Antibody Fv design against a site-specific integrase

Target, a site-specific integrase from unclassified Endozoicomonas (possibly one domain of it): MPSPFMTEVRNTLRVRRYSYKTEQSYCYWIKYFIRYQNMKHPKNLGPDHVRQFLTYLAVQRRVATSTQNQALNALNFLYKQVLGRTLGDVSNLVRAKKPTRIPVVFERHEINAIFTVISRY

Starting Fv, with heavy (HC) and light (LC) chains each numbered sequentially: VH: QVQLVESGGGVVQPGRSLRLSCAASGFTISKSTMHWIRQSPGKGLEWVAIIYSDMDFKYYADSVKGRFTISRDNSKNTLYLQMNSLRAEDTAVYYCAKDLDGDAVFPYGMDVWGQGTTVTVSS VL: DIQMTQSPSTLSTSVGDRVTITCRASQSVDNMLAWYQQKPGKAPKLLIYKASTLQSGVPSRFSGSGSGTEFTLTISSLQPDDFATYYCQQSANGLTFGQGTKLEIK

The two are predicted to dock like this:
């Protein structure tokens, strides 16, 4: 029973002829963003909420700059192409640092959430 | 046959703890968004906690934040609610429920409910 | 938080009647609204989600309408099995329930 909202997202990606790999990546980031906002519809959110999420990725999850940019690209798509409005200015966000090491740990973007859950038990 | 069965309710004094269990059958709990909902005569139906699929995100009502913890054990296909520092206002029938959203992003409606387990917090 | 207010609180009615129950949100919830039926001693049962989509196995005499801040549940011809308490629930911002509408036999 797919989400009605995510069905709309997938259909919009397919109509606009995005690759399957881009569809998978954008759906991942859009779901992650929605779960982060805790039961708030993205239509009722704005640049401040996107900035908070991207800052969370940089500061708490320590993702690479390229990963943070992938998330921003997915959210720009969500607002412009699915929700029919632009995000506005998110230029003041805290950027992820370029890693001085291989960022293999951050390829599994859910690890910090899982680690936080485990460490509380 | 999809089913949820709660257990672990009882009568306890304020300040004590209880752990509720919710055994699932007919579906995989780790692939579903799960909720705890409570119902009391004075306040009606009240959402308590959500856990999204894959265990990444858990959220709580303000009235229970810091005192209650939602969790699951995938090997037992069982959802839990750990309730600490219980108060009289926590007195309710507690339900676990499955959300119908297969992408685990929004609660759209709870299509499977357990029978409920009663928690009474009194002196 | 979004407050959900149902009206009426209690409705006395007869088998065969057309019944309308209203749910009002304190701010727009778009179509993110569900309706539940609850009988004494039992868990709520999902009737409708997305304001107007009928859940599988629910009789076609049930229907939902509305968007934004005002929603209705309609039972076109009340059956004896329909005497229960009905709840609306929004999920556009958090998850909140109405206080309920009790359908009683006249």
């Amino acid at each position: 029973m797919p989400s009605p909202f995510m069905t709309e997202v997938r259909n919009t990606l397919r109509v606009r002829r995005y690759s399957y790999k881009t569809e998978q990546s954008y759906c991942y980031w859009i779901k992650y963003f929605i779960r982060y906002q805790n039961m708030k519809h993205p239509k009722n959110l704005g640049p401040d909420h996107v900035r908070q999420f991207l800052t969370y990725l940089a500061v708490q999850r320590r993702v690479a700059t390229s990963t943070q940019n992938q998330a921003l690209n997915a959210l720009n798509f969500l607002y412009k192409q699915v929700l029919g409005r632009t995000l506005g200015d998110v230029s003041n966000l805290v950027r992820a640092k370029k890693p001085t090491r291989i960022p293999v740990v951050f390829e599994r973007h859910e690890i910090n959430a899982i680690f936080t859950v485990i460490s509380r038990y | 046959q999809v089913q949820l069965v709660e257990s672990g309710g009882g009568v306890v004094q304020p300040g004590r703890s209880l752990r509720l269990s919710c055994a699932a059958s007919g579906f995989t709990i780790s692939k579903s968004t799960m909720h705890w909902i409570r119902q009391s005569p004075g306040k009606g139906l009240e959402w308590v906690a959500i856990i999204y699929s894959d265990m990444d995100f858990k959220y709580y009502a303000d009235s229970v934040k810091g005192r209650f913890t939602i969790s699951r054990d995938n090997s037992k296909n069982t959802l839990y609610l750990q309730m600490n520092s219980l108060r009289a206002e926590d007195t309710a029938v507690y339900y676990c429920a499955k959300d119908l959203d297969g992408d685990a992003v929004f609660p759209y409606g709870m299509d499977v409910w357990g029978q409920g387990t009663t928690v009474t917090v009194s002196s | 938080d979004i407050q959900m207010t149902q009206s009426p609180s209690t409705l006395s009615t007869s088998v065969g009647d057309r019944v309308t129950i209203t749910c009002r949100a304190s701010q727009s919830v778009d179509n993110m609204l569900a309706w539940y039926q609850q009988k004494p001693g039992k868990a709520p049962k999902l009737l409708i989600y997305k304001a107007s989509t009928l859940q599988s196995g629910v009789p076609s005499r049930f229907s939902g309408s509305g968007s934004g801040t005002e929603f209705t549940l309609t039972i076109s011809s009340l059956q004896p099995d329909d005497f229960a308490t009905y709840y609306c629930q929004q999920s556009a911002n958090g998850l909140t329930f109405g206080q309920g509408t009790k359908l009683e036999i006249k």

All structures and binding effects below, however plausible, were computed rather than measured.

1. Model output for LC Met32→Tyr + LC Ala92→Tyr: improved binding to the target. LC Met32 in CDR-L1 had no stable contact, whereas tyrosine packed against and hydrogen-bonded to target His41. In CDR-L3, LC Tyr92 kept the backbone hydrogen bond to target His41, added packing with His41, Lys43 and Asn44, and hydrogen-bonded to Asn44. The rings probably covered this target loop better. This variant became the reference.

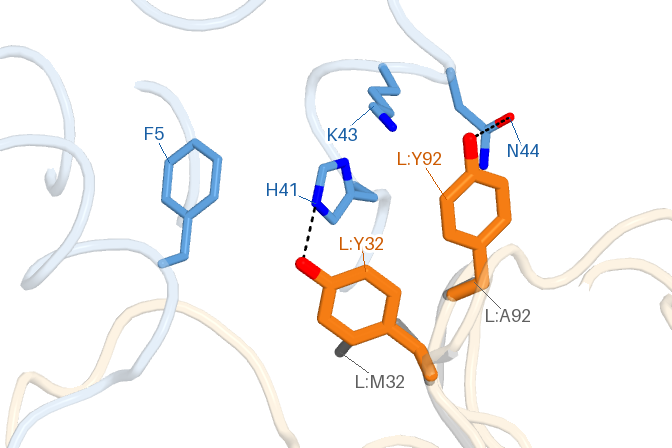
LC Met32→Tyr + LC Ala92→Tyr near target Phe5, His41, Lys43 and Asn44, with old side chains gray, new ones orange and target residues blue. In every panel, a dashed line is a polar contact in that particular model; the description keeps to bonds found in a majority of the models.

2. In the HC Tyr59→Pro + HC Asp103→Glu variant, predicted recognition of the target was better. In CDR-H2, HC Pro59 traded tyrosine's hydrogen bonds to the backbone of target Arg35 and Tyr36 for packing against target Met39. In CDR-H3, HC Glu103 retained aspartate's salt bridges to target Arg10 and Lys31. Either the nonpolar contact or the longer acid may have helped. Both mutations entered the reference.

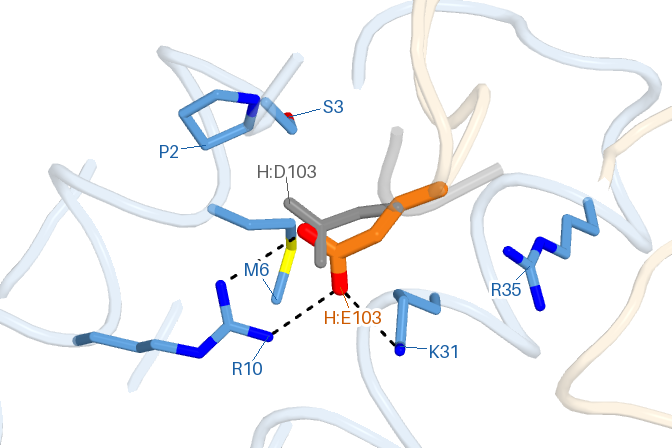
HC Asp103→Glu with target Ser3, Met6, Arg10, Lys31 and Arg35.

3. A quick modelling pass on HC Phe57→Ser + HC Pro59→Gly suggested much weaker binding. HC Phe57 had rested against target Tyr32, Arg35 and Tyr36, but serine only grazed Arg35. HC Gly59 lost proline's contact with target Met39. Shrinking both side chains probably removed too much nonpolar surface from CDR-H2. The reference was kept.

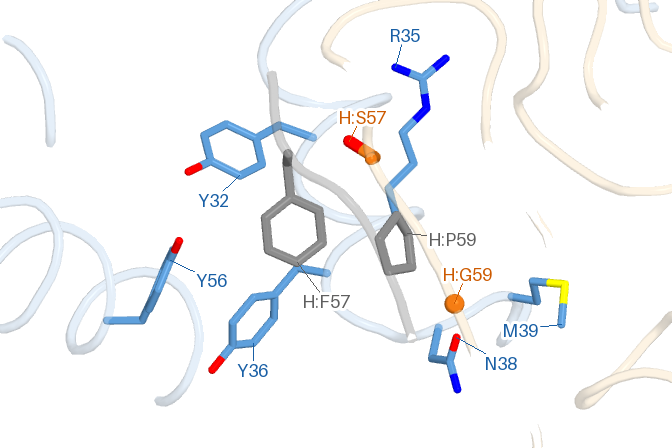
HC Phe57→Ser + HC Pro59→Gly with target Tyr32, Arg35, Tyr36, Asn38 and Met39.

4. Model output for HC Ser32→Ala + HC Asp101→Gln showed improved binding. HC position 32, in CDR-H1, had no lasting contact before or after. HC Asp101 had packed against target Ser3, while glutamine merely brushed the target's first four residues. The HC Ala104 backbone regained a hydrogen bond to target Arg35 as HC Glu103 lost its own. These contacts did not clearly explain the gain. The pair was carried forward.

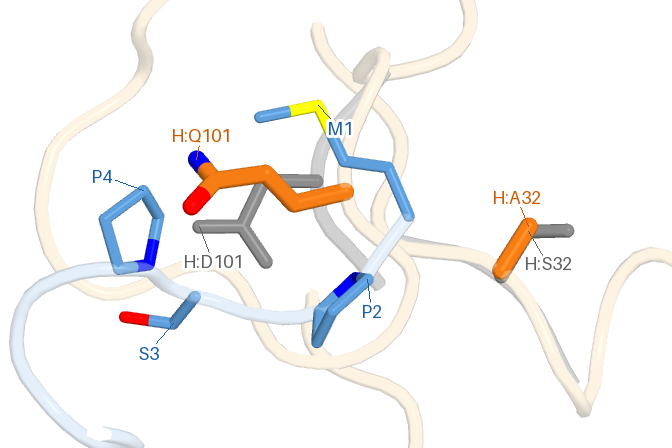
HC Ser32→Ala + HC Asp101→Gln with target Met1, Pro2, Ser3 and Pro4.

5. In the HC Ile50→Val + HC Phe106→Lys variant, predicted recognition was far poorer. HC Phe106 in CDR-H3 had nestled among target Phe5, Ile34, Met39, His41 and Pro42. Lysine kept only Met39, HC Val50 lost isoleucine's contact with that same target residue, and the pose shifted. A charged side chain probably suited this largely nonpolar patch badly. Neither mutation was kept.

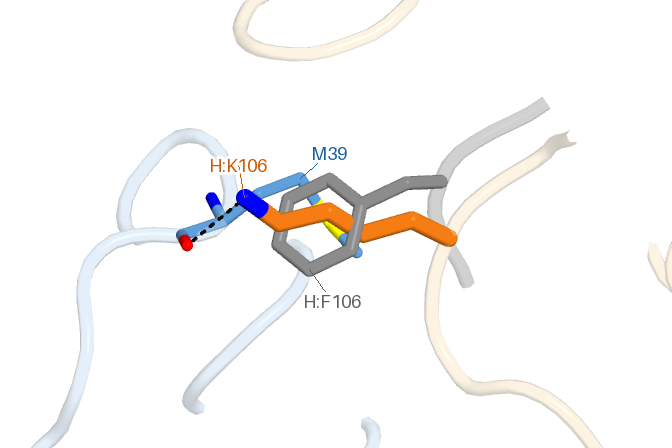
HC Phe106→Lys with target Met39, the old binder overlaid on the new pose.

6. On a quick modelling pass, HC Tyr52→Trp + HC Phe106→Ser seemed to hurt binding severely. HC Trp52 in CDR-H2 preserved packing against target Arg35 and added Met39, but HC Ser106 retained only a glancing contact with target Met39. The binder moved, plausibly because serine could not fill the space left by the ring. The reference stood.

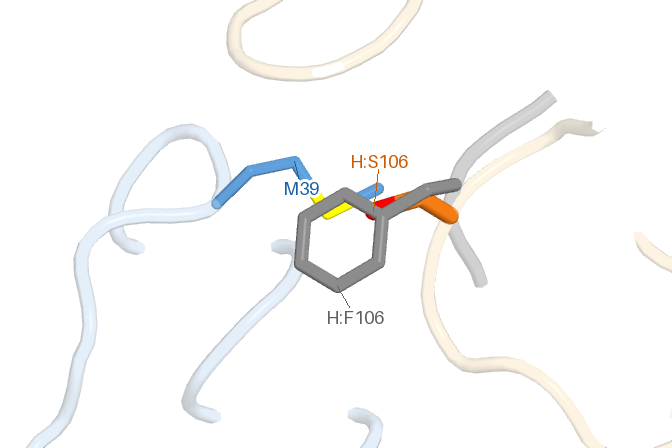
HC Phe106→Ser with target Met39, the old binder overlaid on the new pose.

7. Model output for HC Glu103→Asp + LC Ser91→Glu: impaired binding. The shorter HC acid lost the salt bridges to target Arg10 and Lys31, and LC Glu91 lost serine's faint contact with target Met39. Aspartate had made both bridges in the starting design, so length alone was an unlikely explanation, and the added LC charge may have contributed. The pair was dropped.

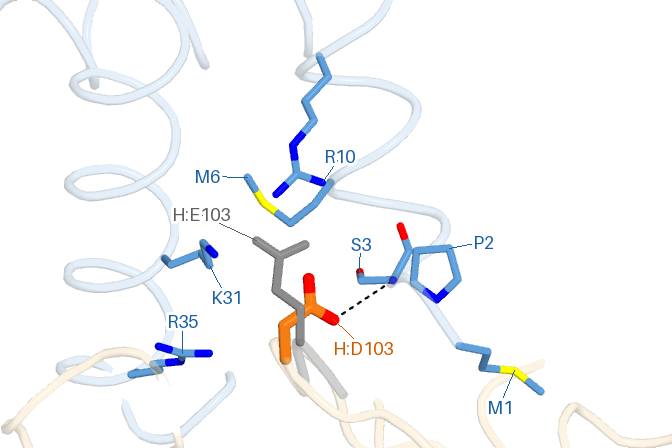
HC Glu103→Asp with target Met6, Arg10, Lys31 and Arg35.

8. In the HC Tyr52→Leu + HC Phe106→Tyr variant, computed recognition was much poorer. HC Leu52 still lay against target Arg35. HC Tyr106 kept most of phenylalanine's contacts, though not target Pro42, and hydrogen-bonded to the backbone of target Lys40 and His41. However, HC Trp47, Gly102 and Glu103 each lost a contact. Accommodating the hydroxyl may have disturbed the fit, or the HC Tyr52 ring may have mattered. The reference was unchanged.

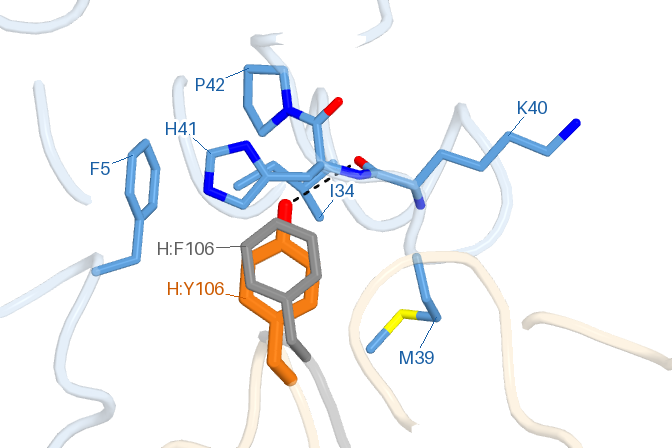
HC Phe106→Tyr with target Phe5, Ile34, Met39, Lys40, His41 and Pro42.

9. A quick modelling pass on HC Gly102→Met + HC Ala104→Glu suggested roughly unchanged binding. HC Met102 lost glycine's backbone hydrogen bond to target Met1. HC Glu104 packed against target Met6 and formed salt bridges with Arg10 and Lys31, largely taking over from HC Glu103, which now met target Pro4 and Phe5. One acid apparently substituted for the other. The pair was not adopted.

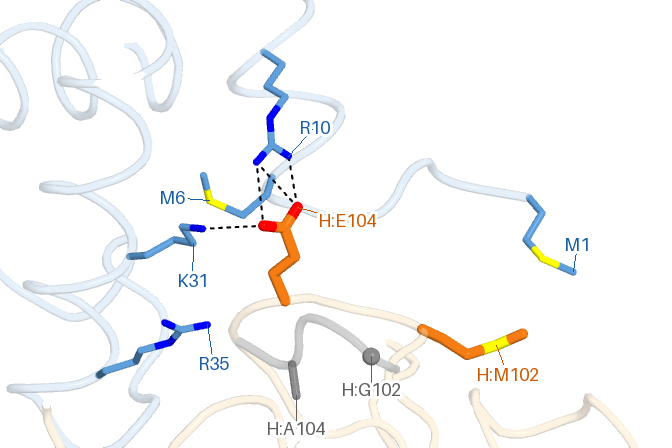
HC Gly102→Met + HC Ala104→Glu with target Met1, Met6, Arg10, Lys31 and Arg35.

10. Model output for HC Glu103→Tyr + HC Tyr108→Asn showed greatly impaired binding. Uncharged HC Tyr103 could not form the salt bridges to target Arg10 and Lys31, and HC Asn108 lost the ring's packing against target Pro4. The binder settled differently, perhaps because two CDR-H3 anchors went at once. Both mutations were discarded.

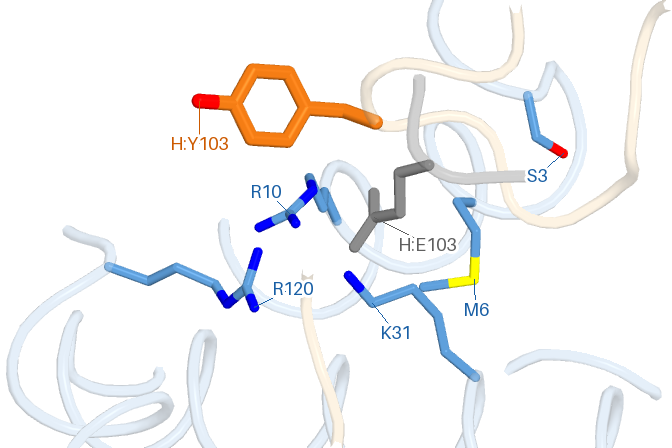
HC Glu103→Tyr with target Ser3, Met6, Arg10, Lys31 and Arg120.

11. In the HC Tyr108→Gln + LC Tyr92→Phe variant, predicted recognition was far poorer. HC Gln108 lost the contact with target Pro4. In the altered pose, LC Phe92 had neither tyrosine's packing nor its backbone hydrogen bond with target His41. The resemblance to step 10 suggested a role for the HC Tyr108 ring, although neither step isolated it. The reference was retained.

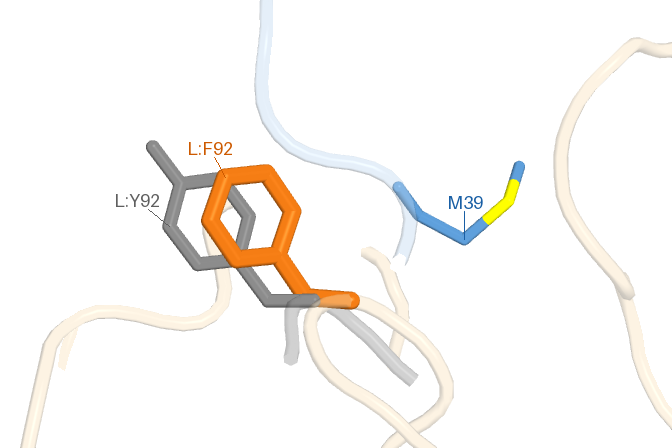
LC Tyr92→Phe with target Met39, the old binder overlaid on the new pose.

12. On a quick modelling pass, HC Asp54→Ala + LC Leu95→Tyr seemed to hurt binding badly. HC Asp54 in CDR-H2 had formed salt bridges with target Lys31 and Arg35, and LC Leu95 had lightly touched target Met39. The variant could not be placed reliably, leaving its contacts unknown. Lost charge pairing or crowding by tyrosine were possible causes. Neither mutation was carried forward.

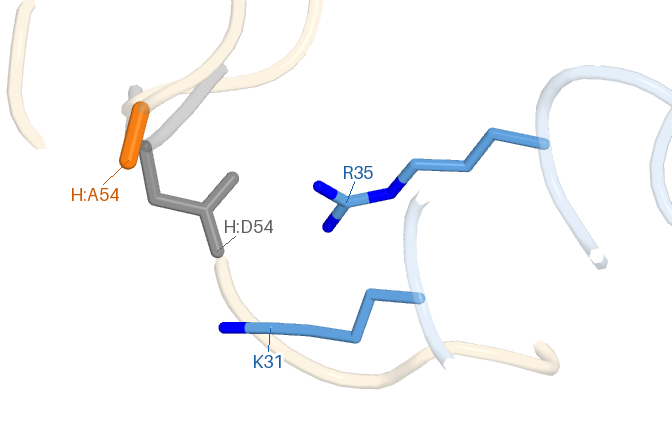
HC Asp54→Ala with target Lys31 and Arg35, the variant overlaid on the earlier design's pose.

13. Model output for HC Val105→Ile + LC Tyr92→Asn: impaired binding. HC Ile105 kept valine's packing against target Met6, Lys31 and Ile34 and added Arg35, but HC Ala104 lost its hydrogen bond to that arginine. LC Asn92 only skimmed target Met39 to His41. The looser hold on target His41 may have outweighed the added packing. The reference stood.

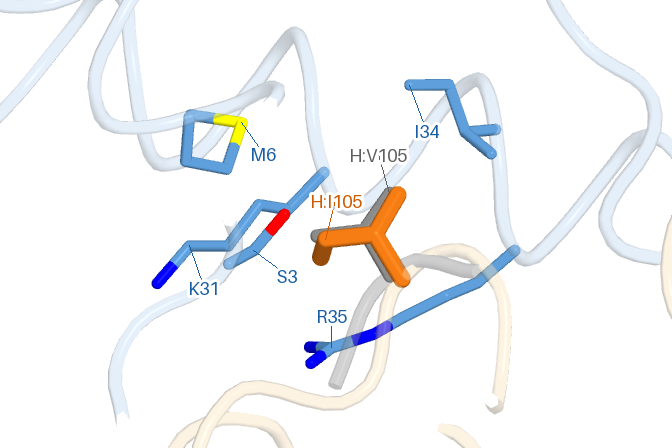
HC Val105→Ile with target Ser3, Met6, Lys31, Ile34 and Arg35.

14. In the HC Asp54→Val + HC Gly102→Glu variant, predicted recognition was poorer. HC Val54 lost the salt bridges to target Lys31 and Arg35, and HC Glu102 lost the backbone hydrogen bond to target Met1. That bond had gone without net cost in step 9, making the missing salt bridges the likelier cause. The pair was dropped.

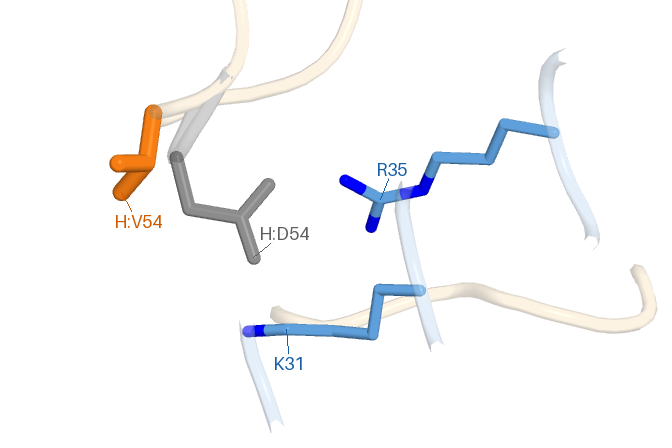
HC Asp54→Val with target Lys31 and Arg35.

15. A quick modelling pass on HC Val105→Met + LC Asn93→Trp suggested weaker binding. HC Met105 kept valine's packing partners, while LC Trp93 exchanged packing against target Lys40 for Asn38, His41 and Pro42. The pose changed, and HC Glu103 lost its salt bridge to target Arg10. The extra bulk may have displaced the binder. Neither mutation was kept.

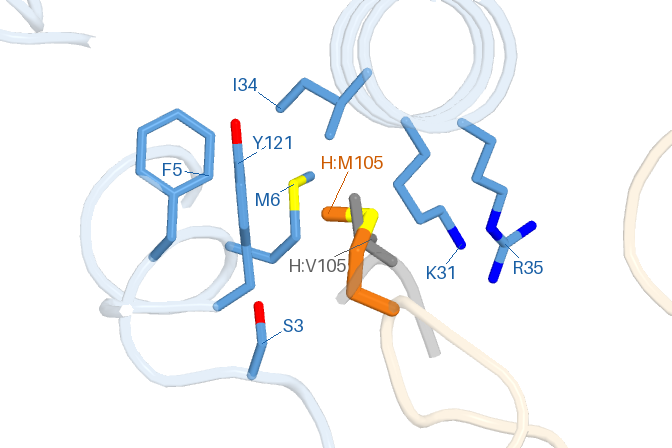
HC Val105→Met with target Phe5, Met6, Lys31, Ile34 and Arg35.

16. Model output for HC Asp54→Thr + HC Pro107→Arg showed severely impaired binding. The mutations removed the acid facing target Lys31 and Arg35 and the CDR-H3 proline resting against target Met39. No trustworthy pose emerged, so repulsion from this basic surface and a changed loop shape remained conjectures. The reference was unchanged.

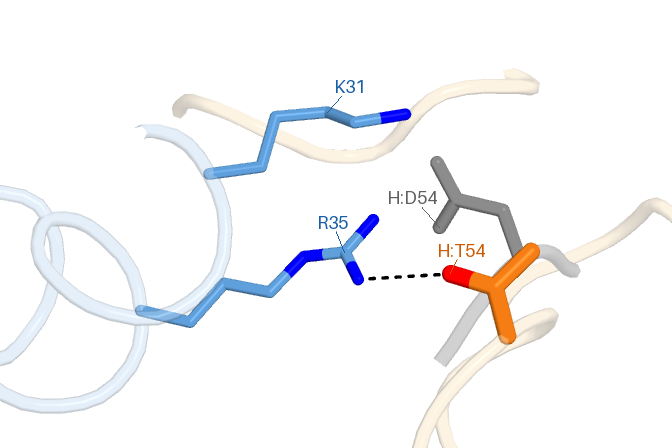
HC Asp54→Thr with target Lys31 and Arg35.

The best design overall was the reference from step 4, predicted to bind far better than the start and with a confidently modelled interface. It carried HC Ser32→Ala + HC Tyr59→Pro + HC Asp101→Gln + HC Asp103→Glu + LC Met32→Tyr + LC Ala92→Tyr.

Final sequence: VH: QVQLVESGGGVVQPGRSLRLSCAASGFTISKATMHWIRQSPGKGLEWVAIIYSDMDFKPYADSVKGRFTISRDNSKNTLYLQMNSLRAEDTAVYYCAKDLQGEAVFPYGMDVWGQGTTVTVSS VL: DIQMTQSPSTLSTSVGDRVTITCRASQSVDNYLAWYQQKPGKAPKLLIYKASTLQSGVPSRFSGSGSGTEFTLTISSLQPDDFATYYCQQSYNGLTFGQGTKLEIK

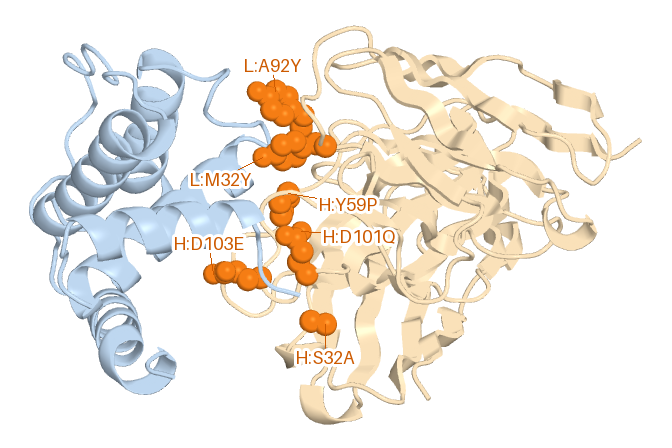
The whole final complex, with the target pale blue, the binder pale orange and side chains that differ from the start as orange spheres.

Because mutations always came in pairs, preferences at single positions were inferred. The predictions favored a nonpolar core, with HC Phe106 among target Phe5, Ile34, Met39, His41 and Pro42, and compact HC Val105 beside it. HC Ile50, Pro59 and Pro107 surrounded target Met39. Aromatic rings were favored at HC Phe57, against target Tyr32, Arg35 and Tyr36, and at HC Tyr108, against target Pro4. LC Tyr32 and Tyr92 supplied both packing and hydrogen bonds to target His41.

The predictions also favored acids opposite the target's basic residues: HC Asp54 for Lys31 and Arg35, and HC Glu103 for Arg10 and Lys31. They disfavored variants that removed either acid, replaced HC Phe106 (even with tyrosine), enlarged HC Val105, or put smaller polar side chains in place of HC Phe57, HC Tyr108 or LC Tyr92.